Q: The target is a VHS domain-containing protein from Flavobacteriia: MNIELIKTELAQRVEQLVITRQNSKKATMKVVHKVKSWSDKVAETEDLIHKVYHTLHEVLQQNGIHFKNEIEKEGFVSFMEPTVNDLVIKNMAD

The starting antibody Fv, numbered sequentially along each chain, is: VH: EVQLVQSGAEVKKPGASVKVSCKASGYDFTYSNIHWVRQAPGQGLEWIGGINIHIGKTIYRRKFQGRVTMTADTSTSTVYMELSSLRSEDTAVYYCARQFLFSLDYWGQGTLVTVSS VL: DVQVTQSPSSLSASVGDRVTITCRSSQSLLNYLGKYVLSWYLHKPGKAPQLLIYEASIRFSGVPDRFSGSGSGTDFTLTISSLQPEDFATYYCMQFYNYKLTFGQGTKVEIK

Structure prediction before any mutation:
């Protein structure tokens, strides 16, 4: 399995997470007209980041990528951090 | 025991390229990240970039993007850093270092690269 | 990009002194695992840097007990409880947020 296929599958799943969240947000916004506070926006971003990392772990597992120990796994996952953050930022701006 | 042994000192002219090697031993080379860090005379430490050995992919500091290439040879457990279009300000000691979690635990002995006319 | 700034730039001290060095980042260094991605290094001329502290507060294997790290968020401290002759060196903090590594400017600890 190569990194570009992992990035593509991750990107597709992140888009679905955002679409689902936006649909839930639209339903909520019909009741509330006030602009969300800075604290609420930060919490939503952190929640999305956490879900994207969980999704990355699923993608790795489903593609048969196995690490011998936690250090090797964290080394690879840390290497993906810019990719995850770029995906989050891209989808939050929309 | 973990060791990173680097190639010897280099003297280069401006505009040339240099390729520094870093041979790893004492751990599983394939599943680690290796970073390159330099120190110019009278300056602090400066990160150049890192390579994930498992997939052979790199992340470079923006300042070096386009001038640096990092590669790995798993058959010899060796990482290479090549810096092109050398300038006098590239004169520095270059270190390779192994990533440990979110830190750099073992470092090579350093390679002095001198760029002068 | 995340920047880290050390203080002081240099200090003079005697053997046995307590030394405190600070590192401040331009943003929180808490990563997705709930870890502060800040490490401390000792560097002597002609030698490779040595890892002292990782994840803000964890002493690396073989590092003497007199070295300790603390802090959270944006403010971090390296403390040497009783300075020894071998501790005169330049100390660096390094941040590892978002796979972009940045060193502080360094703190030179000199013999008084």
């Amino acid at each position: 399995m190569n990194i570009e296929l992992i990035k593509t599958e991750l990107a597709q799943r992140v888009e679905q997470l955002v679409i689902t969240r936006q649909n839930s947000k639209k339903a909520t916004m019909k009741v509330v007209h006030k602009v969300k506070s800075w604290s609420d926006k930060v919490a939503e971003t952190e929640d999305l980041i956490h879900k994207v990392y969980h999704t990355l772990h699923e993608v790795l597992q489903q593609n048969g990528i196995h690490f011998k120990n936690e250090i090797e796994k964290e080394g690879f996952v840390s290497f993906m951090e810019p990719t995850v953050n770029d995906l989050v930022i891209k989808n939050m701006a929309d | 025991e973990v060791q990173l042994v680097q190639s010897g000192a280099e003297v280069k002219k401006p505009g040339a390229s240099v390729k520094v090697s870093c041979k790893a031993s004492g751990y599983d080379f394939t599943y680690s990240n290796i970073h390159w860090v330099r120190q110019a005379p009278g300056q602090g430490l400066e990160w150049i970039g890192g390579i994930n050995i498992h997939i052979g992919k790199t992340i470079y500091r923006r300042k070096f993007q386009g001038r640096v290439t990092m590669t790995a040879d798993t058959s010899t457990s060796t990482v290479y850093m090549e810096l092109s279009s050398l300038r006098s300000e590239d004169t520095a000691v270059y270190y390779c270092a192994r990533q440990f979690l979110f830190s750099l635990d073992y470092w090579g002995q350093g390679t002095l690269v001198t760029v002068s006319s | 990009d995340v920047q880290v700034t050390q203080s002081p730039s240099s200090l003079s001290a005697s053997v046995g002194d307590r030394v405190t060095i600070t590192c401040r980042s331009s943003q929180s260094l808490l990563n997705y695992l709930g870890k502060y991605v800040l490490s401390w290094y000792l560097h002597k001329p002609g030698k490779a840097p040595q890892l002292l502290i990782y994840e803000a507060s964890i002493r690396f294997s073989g590092v003497p007990d007199r070295f300790s790290g603390s802090g959270s968020g944006t403010d971090f401290t390296l403390t040497i409880s009783s300075l020894q002759p071998e501790d005169f060196a330049t100390y660096y903090c390094m941040q590892f947020y978002n796979y972009k590594l940045t060193f502080g400017q360094g703190t030179k600890v000199e013999i008084k």

A: All structures and outcomes here are computed predictions, untested by experiment.

Q: The first trial pairs VH F102→R with VL K100→Q. The phenylalanine, in CDR-H3, rests against target S78, while the lysine, in CDR-L3, has no stable target contact. What is the consequence for binding?

A: Greatly enhanced binding is predicted, and this variant becomes the template for further mutations. VH R102 keeps the S78 contact and forms salt bridges with target E74 and E81, while VL Q100 makes no lasting contact. A positive charge between two glutamates probably explains the gain, though neither mutation is tested alone.

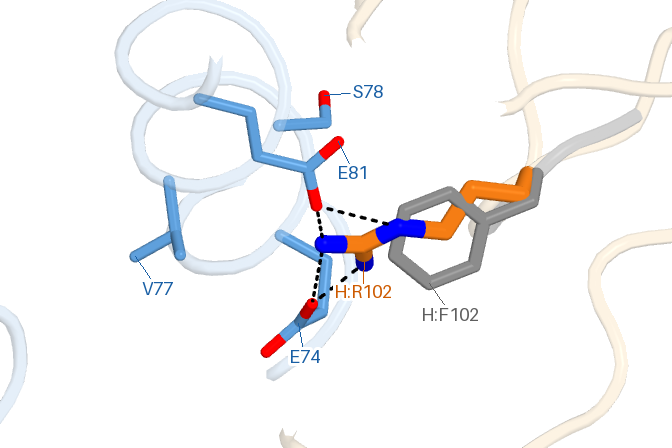
VH F102→R, with the old side chain gray, the new one orange, and target E74, V77, S78 and E81 blue. Only one of the repeated predictions is pictured each time, with dashes for its possible hydrogen bonds; the text counts only contacts that most of the models share.

Q: VH N52 in CDR-H2 touches target F79, and VL Y99 in CDR-L3 lies against target S78, F79 and P82. True or false: VH N52→D with VL Y99→P costs binding.

A: True, a large loss is predicted, so the template stays. The variant cannot be placed reliably on the target, leaving no contacts to explain the loss or single out either mutation.

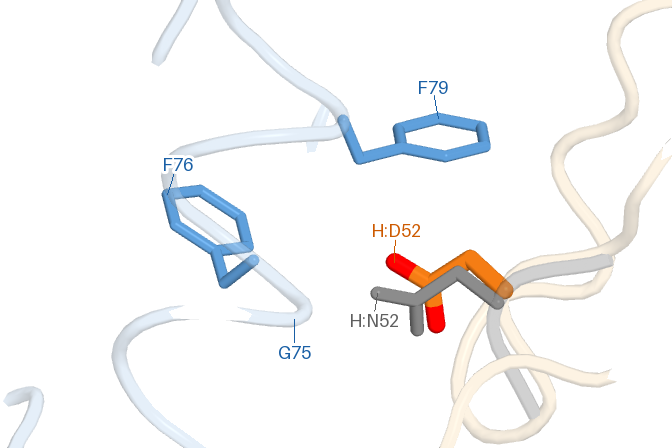
VH N52→D, overlaid on the template's pose, with target G75, F76 and F79.

Q: VH Y31 in CDR-H1 leans on target K68 and E72. Your verdict on VH Y31→S: tighter, looser or the same?

A: Tighter in the prediction, and this is the new template. Serine still touches E72, VH T30 gains a hydrogen bond to K68, and VH H54 settles against target F67 and E72, although VH F100 and L101 lose contacts. Removing the bulky ring may let neighbouring residues approach the target.

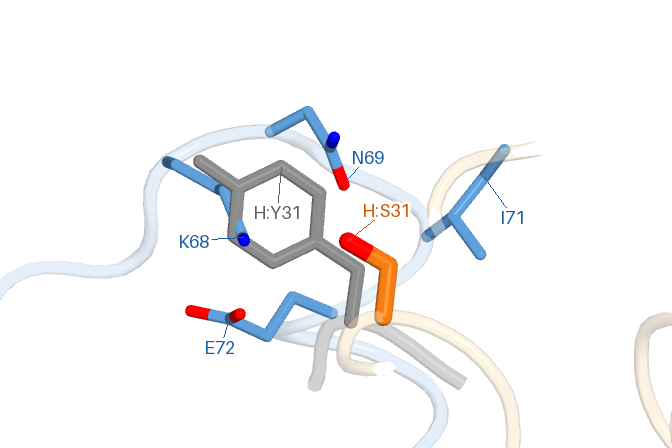
VH Y31→S beside target K68, N69, I71 and E72.

Q: VH Q99 in CDR-H3 hydrogen-bonds to target S78. Is VH Q99→T an improvement over this template?

A: No, it is a predicted step backward. Threonine holds no steady contact, probably being too short to reach S78. A new hydrogen bond from VH N52 to the target G75 backbone apparently fails to compensate.

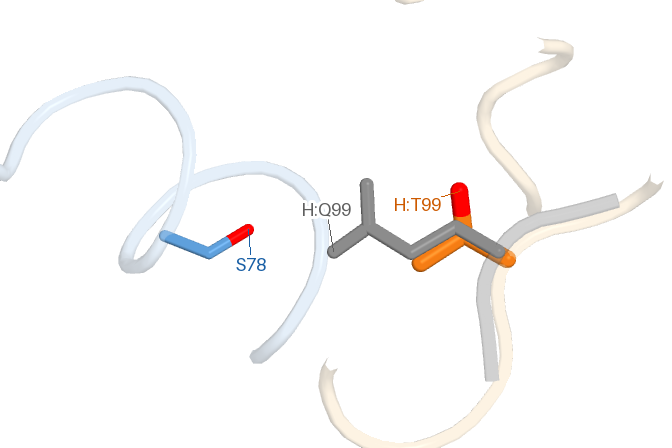
VH Q99→T with target S78.

Q: VH H54 in CDR-H2 sits against target F67 and E72. Compared with the template, does VH H54→R improve binding?

A: No, predicted binding is on a par, so histidine stays. Arginine touches target M1, hydrogen-bonds to the target H66 backbone and forms a salt bridge with E72. The cost of desolvating and ordering a flexible, charged side chain may cancel these gains.

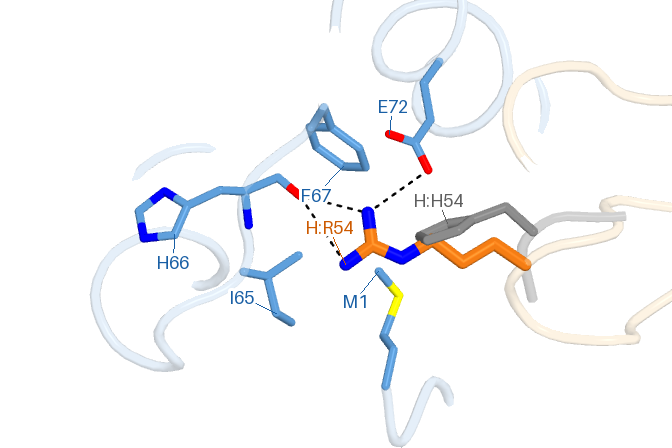
VH H54→R among target M1, H66, F67 and E72.

Q: VL Y99→G removes the ring that lies against target S78, F79 and P82. Summarise the effect on binding.

A: Reduced binding is predicted. Glycine only grazes the target, so lost aromatic packing is the likely cause. The interface also shifts: VH N33 and H35 meet F79, and VH K57 comes near the similarly charged target K7.

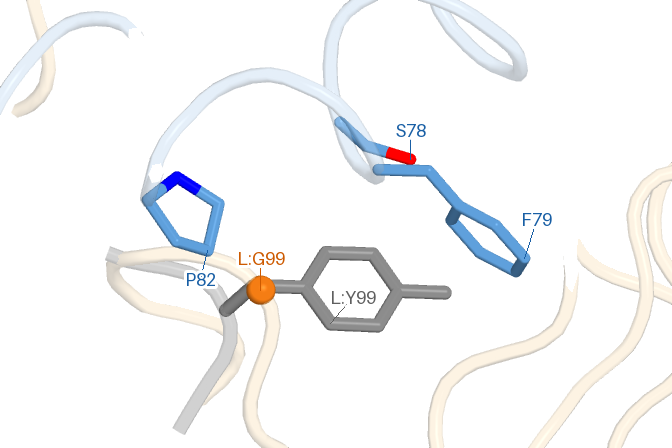
VL Y99→G with target S78, F79 and P82.

Q: VL N98 touches target P82 and hydrogen-bonds to target N85, beside the VL Y99 ring. True or false: VL N98→D with VL Y99→R sacrifices some binding.

A: True, and the computed loss is large. Aspartate keeps the N85 hydrogen bond and bonds through its backbone to target E81, but arginine retains only P82 of the tyrosine's partners. Poorer packing may be responsible, though this pair cannot separate the two effects.

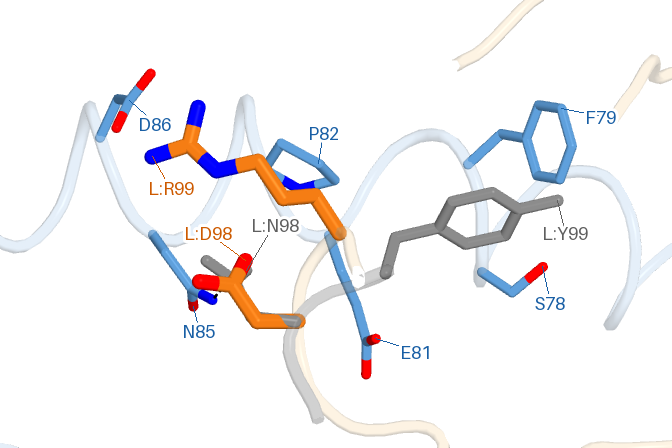
VL N98→D and Y99→R with target S78, F79, E81, P82 and N85.

Q: VH H54→Q replaces the histidine on target F67 and E72. Tighter, looser or the same?

A: About the same, as modelled. Glutamine keeps E72 and gives up F67, while VH F100 regains target I71. Together with the arginine result, this suggests that the F67 contact is dispensable.

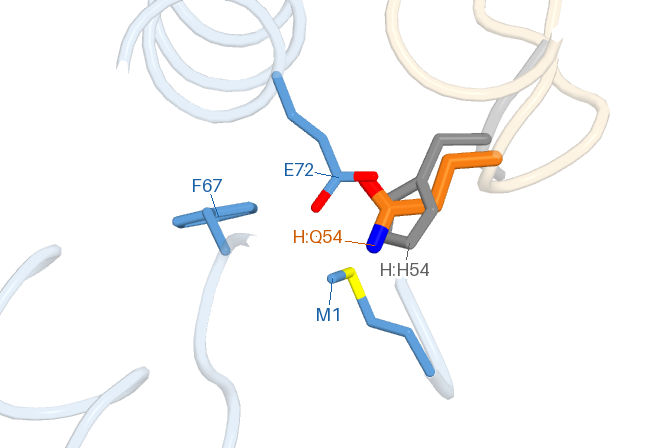
VH H54→Q near target M1, F67 and E72.

Q: VH T58 in CDR-H2 only brushes target F79. Does VH T58→I improve on the template?

A: No, it is predicted to be on par. Isoleucine is just as peripheral, although VH I59 picks up target P82. Added hydrophobicity probably offers little where a side chain hardly reaches the target.

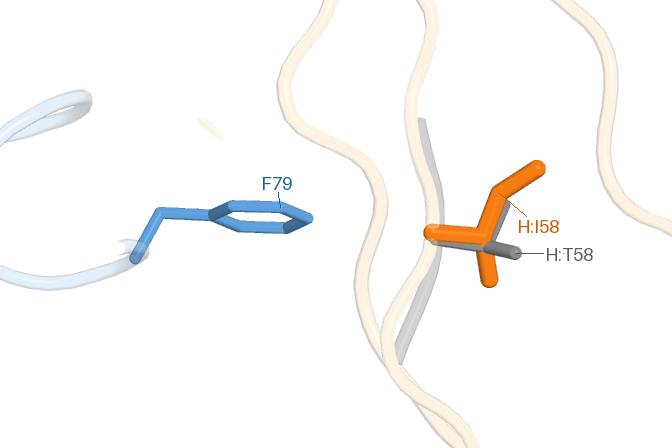
VH T58→I with target F79.

Q: VH N52→I changes an asparagine resting on target F79. Is binding better than the template's?

A: No, expected binding is comparable. Isoleucine also rests on F79, and VH H54 trades target F67 for F76. The asparagine's polar amide seems unnecessary for this contact.

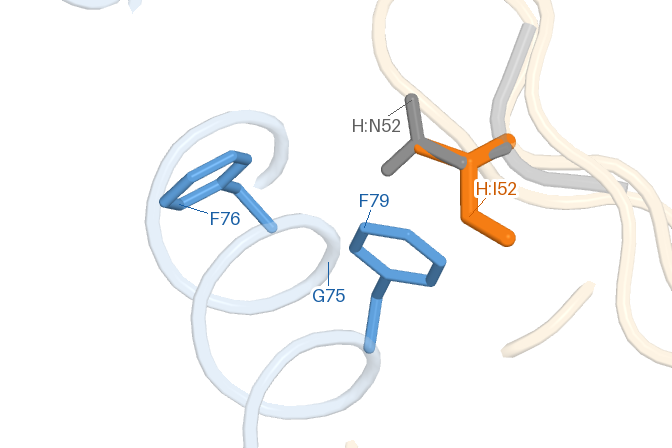
VH N52→I beside target G75, F76 and F79.

Q: VL Y32 in CDR-L1 lies against target Y53 and hydrogen-bonds through its backbone to target H50. What does VL Y32→L together with VH N52→I do to binding?

A: Predicted binding is essentially unaltered. VH I52 stays on target F79, while VL L32 moves to target I49, V84 and N85. VL L33 takes over Y53 and VL N31 hydrogen-bonds to target E81, so the loop may compensate by rearranging.

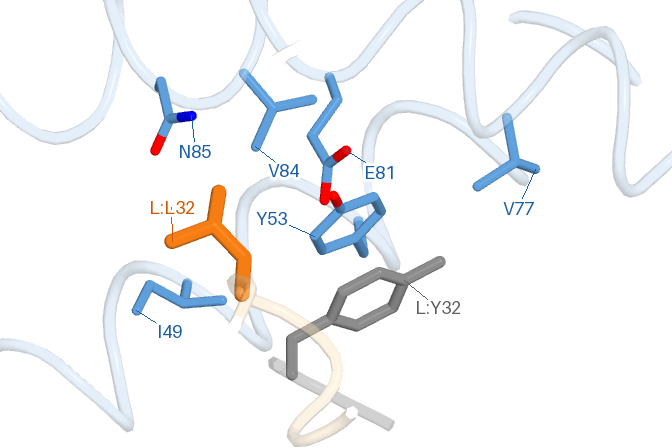
VL Y32→L among target I49, Y53, E81, V84 and N85.

Q: True or false: VL Y99→S, replacing the tyrosine on target S78, F79 and P82, weakens binding.

A: True, according to the prediction. Serine touches P82 and hydrogen-bonds to the S78 backbone but loses F79, and VH K57 again approaches target K7. A small polar group apparently cannot replace the ring's broad surface.

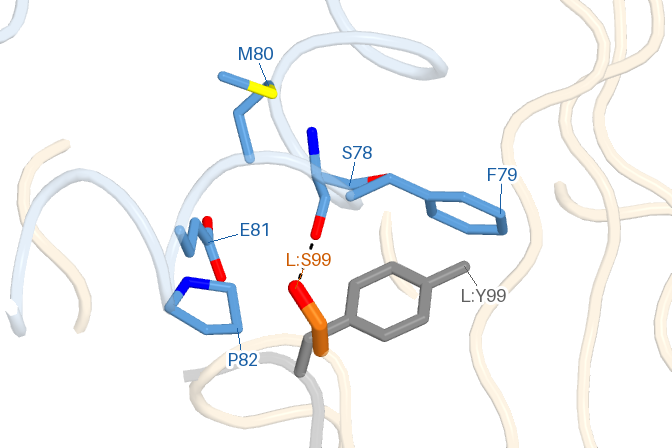
VL Y99→S with target S78, F79, E81 and P82.

Q: And your verdict on VL Y99→R alone, at that same patch: tighter, looser or the same?

A: Far looser in the model, so a large loss does not require VL N98→D. Arginine contacts target F79 and P82 and hydrogen-bonds to the F79 backbone, with VH K57 again near target K7. It fares worse than glycine or serine, perhaps because it also puts a charge against a largely nonpolar patch.

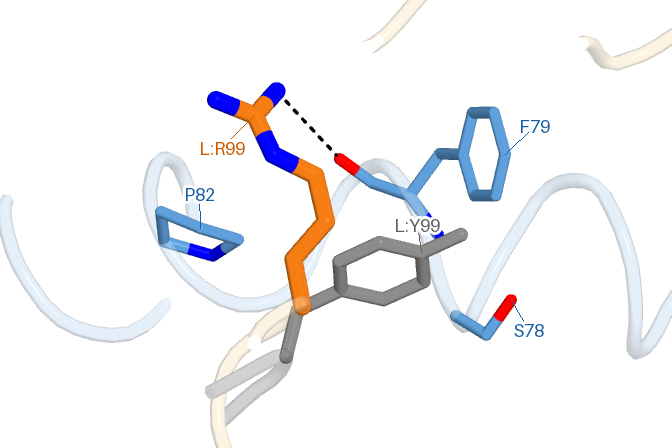
VL Y99→R beside target S78, F79 and P82.

Q: In CDR-H1, VH S31 touches target E72, and VH N33 sits against target G75, hydrogen-bonding to its backbone. Is VH S31→A with VH N33→Y an improvement?

A: No, it is a large predicted step backward. No dependable binding arrangement emerges, so contacts cannot explain it. Tyrosine might be too bulky so close to the target helix, but neither mutation is isolated.

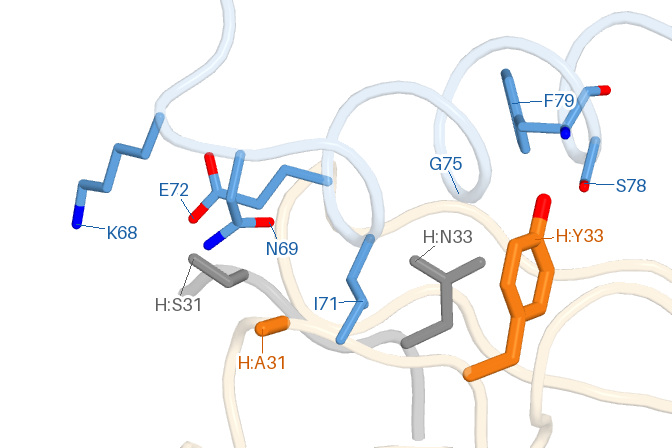
VH S31→A and N33→Y with target K68, E72, G75, S78 and F79.

Q: VH N52→L puts leucine where asparagine meets target F79. Does binding improve relative to the template?

A: No, computed binding is about level. Leucine reaches target F76 as well as F79, but VH I55 loses both. The two side chains may simply be sharing out one hydrophobic surface.

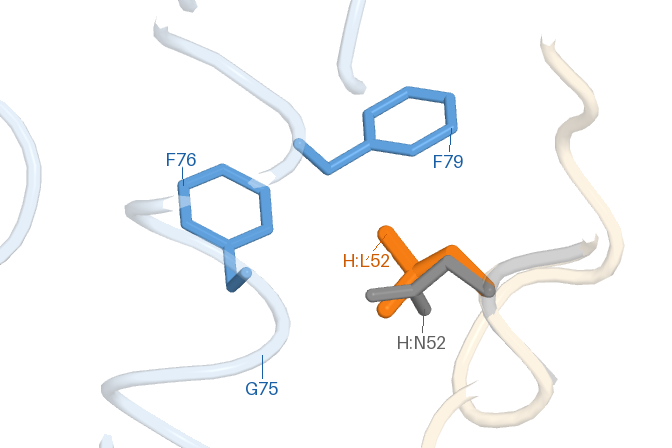
VH N52→L near target G75, F76 and F79.

Q: VH I55 in CDR-H2 nestles among target M1, I3, F76 and F79, and VL Y32 contacts target H50 and Y53. Summarise the effect of VH I55→L with VL Y32→L.

A: Binding is predicted to fall. VH L55 keeps the same partners, while VL L32 shifts to target I49 and N85. Since VL Y32→L is tolerated alongside VH N52→I, isoleucine's shape may matter at VH 55, but VH I55→L is never tested alone and the contacts give no clear reason.

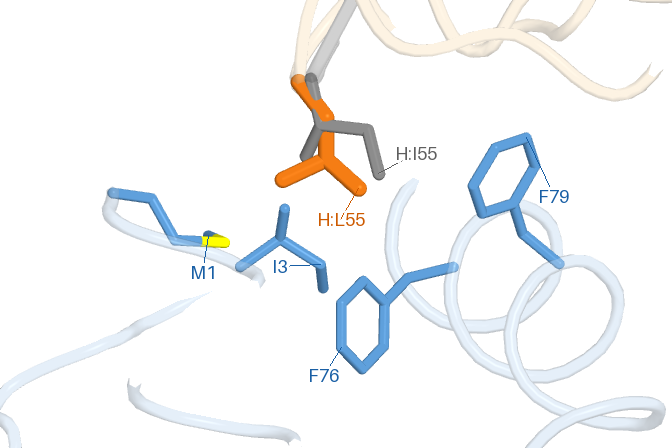
VH I55→L among target M1, I3, F76 and F79.

Q: VH K57 in CDR-H2 lies along target I3 and F79, and VL N98 contacts target P82 and N85. True or false: VH K57→M with VL N98→M costs binding.

A: True, a loss is predicted. VH M57 keeps both partners, whereas VL M98 touches target E81 and N85 but gives up P82 and the hydrogen bond to N85. That missing bond is a plausible cause, though either mutation could contribute.

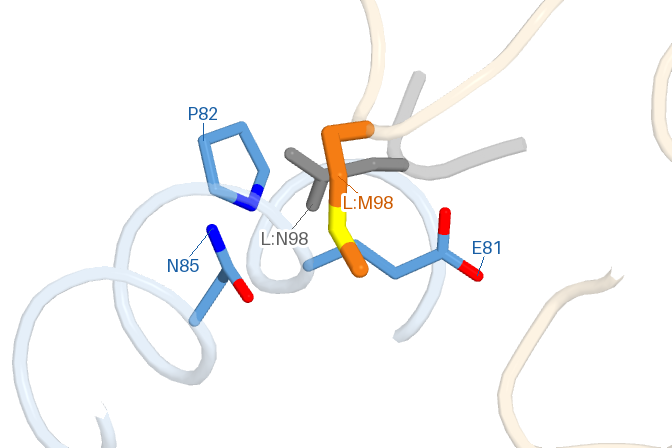
VL N98→M with target E81, P82 and N85.

Q: VH I59 in CDR-H2 touches target F79. Is VH I59→L tighter, looser or the same?

A: Much the same, by prediction, so the template stays. Leucine maintains the F79 contact, suggesting that either branched hydrophobic shape fits here.

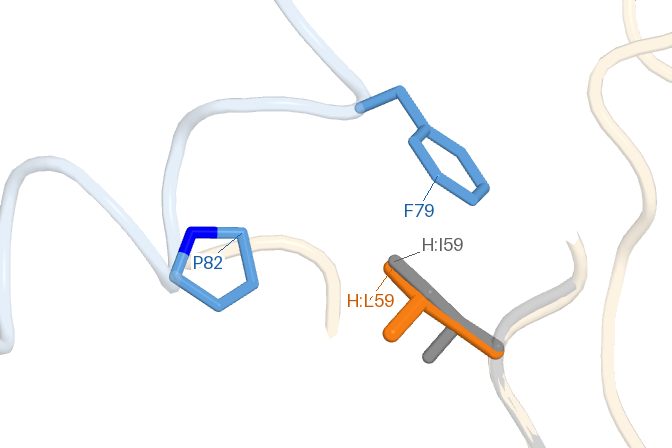
VH I59→L beside target F79 and P82.

Q: Which design is best overall?

A: The template from the third trial, carrying VH Y31→S, VH F102→R and VL K100→Q, is predicted to bind far better than the start. Its sequence is: VH: EVQLVQSGAEVKKPGASVKVSCKASGYDFTSSNIHWVRQAPGQGLEWIGGINIHIGKTIYRRKFQGRVTMTADTSTSTVYMELSSLRSEDTAVYYCARQFLRSLDYWGQGTLVTVSS VL: DVQVTQSPSSLSASVGDRVTITCRSSQSLLNYLGKYVLSWYLHKPGKAPQLLIYEASIRFSGVPDRFSGSGSGTDFTLTISSLQPEDFATYYCMQFYNYQLTFGQGTKVEIK

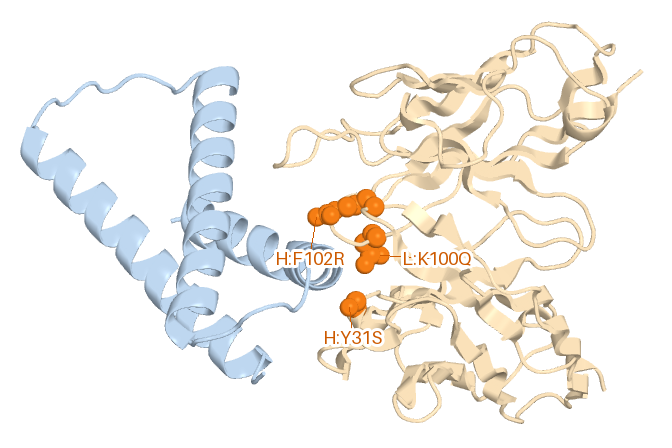
The final complex, with the target pale blue, the binder pale orange and side chains that differ from the start as orange spheres.

Q: What does this target want from a binder?

A: The predictions favor matching both the acidic and the nonpolar parts of its helical surface. That means arginine at VH 102 to bridge target E74 and E81, and tyrosine at VL 99 to cover target S78, F79 and P82. They also favor a small serine at VH 31 and a glutamine at VH 99, long enough to hydrogen-bond to S78. Paired mutations give less certain support for keeping VH N33, VH I55 and VL N98.

There is latitude at VH 54, 58 and 59, and for isoleucine or leucine at VH 52, though with no predicted gain. The changes to avoid are shortening VH Q99, restoring the ring at VH 31, and replacing VL Y99 with a small residue or, above all, arginine.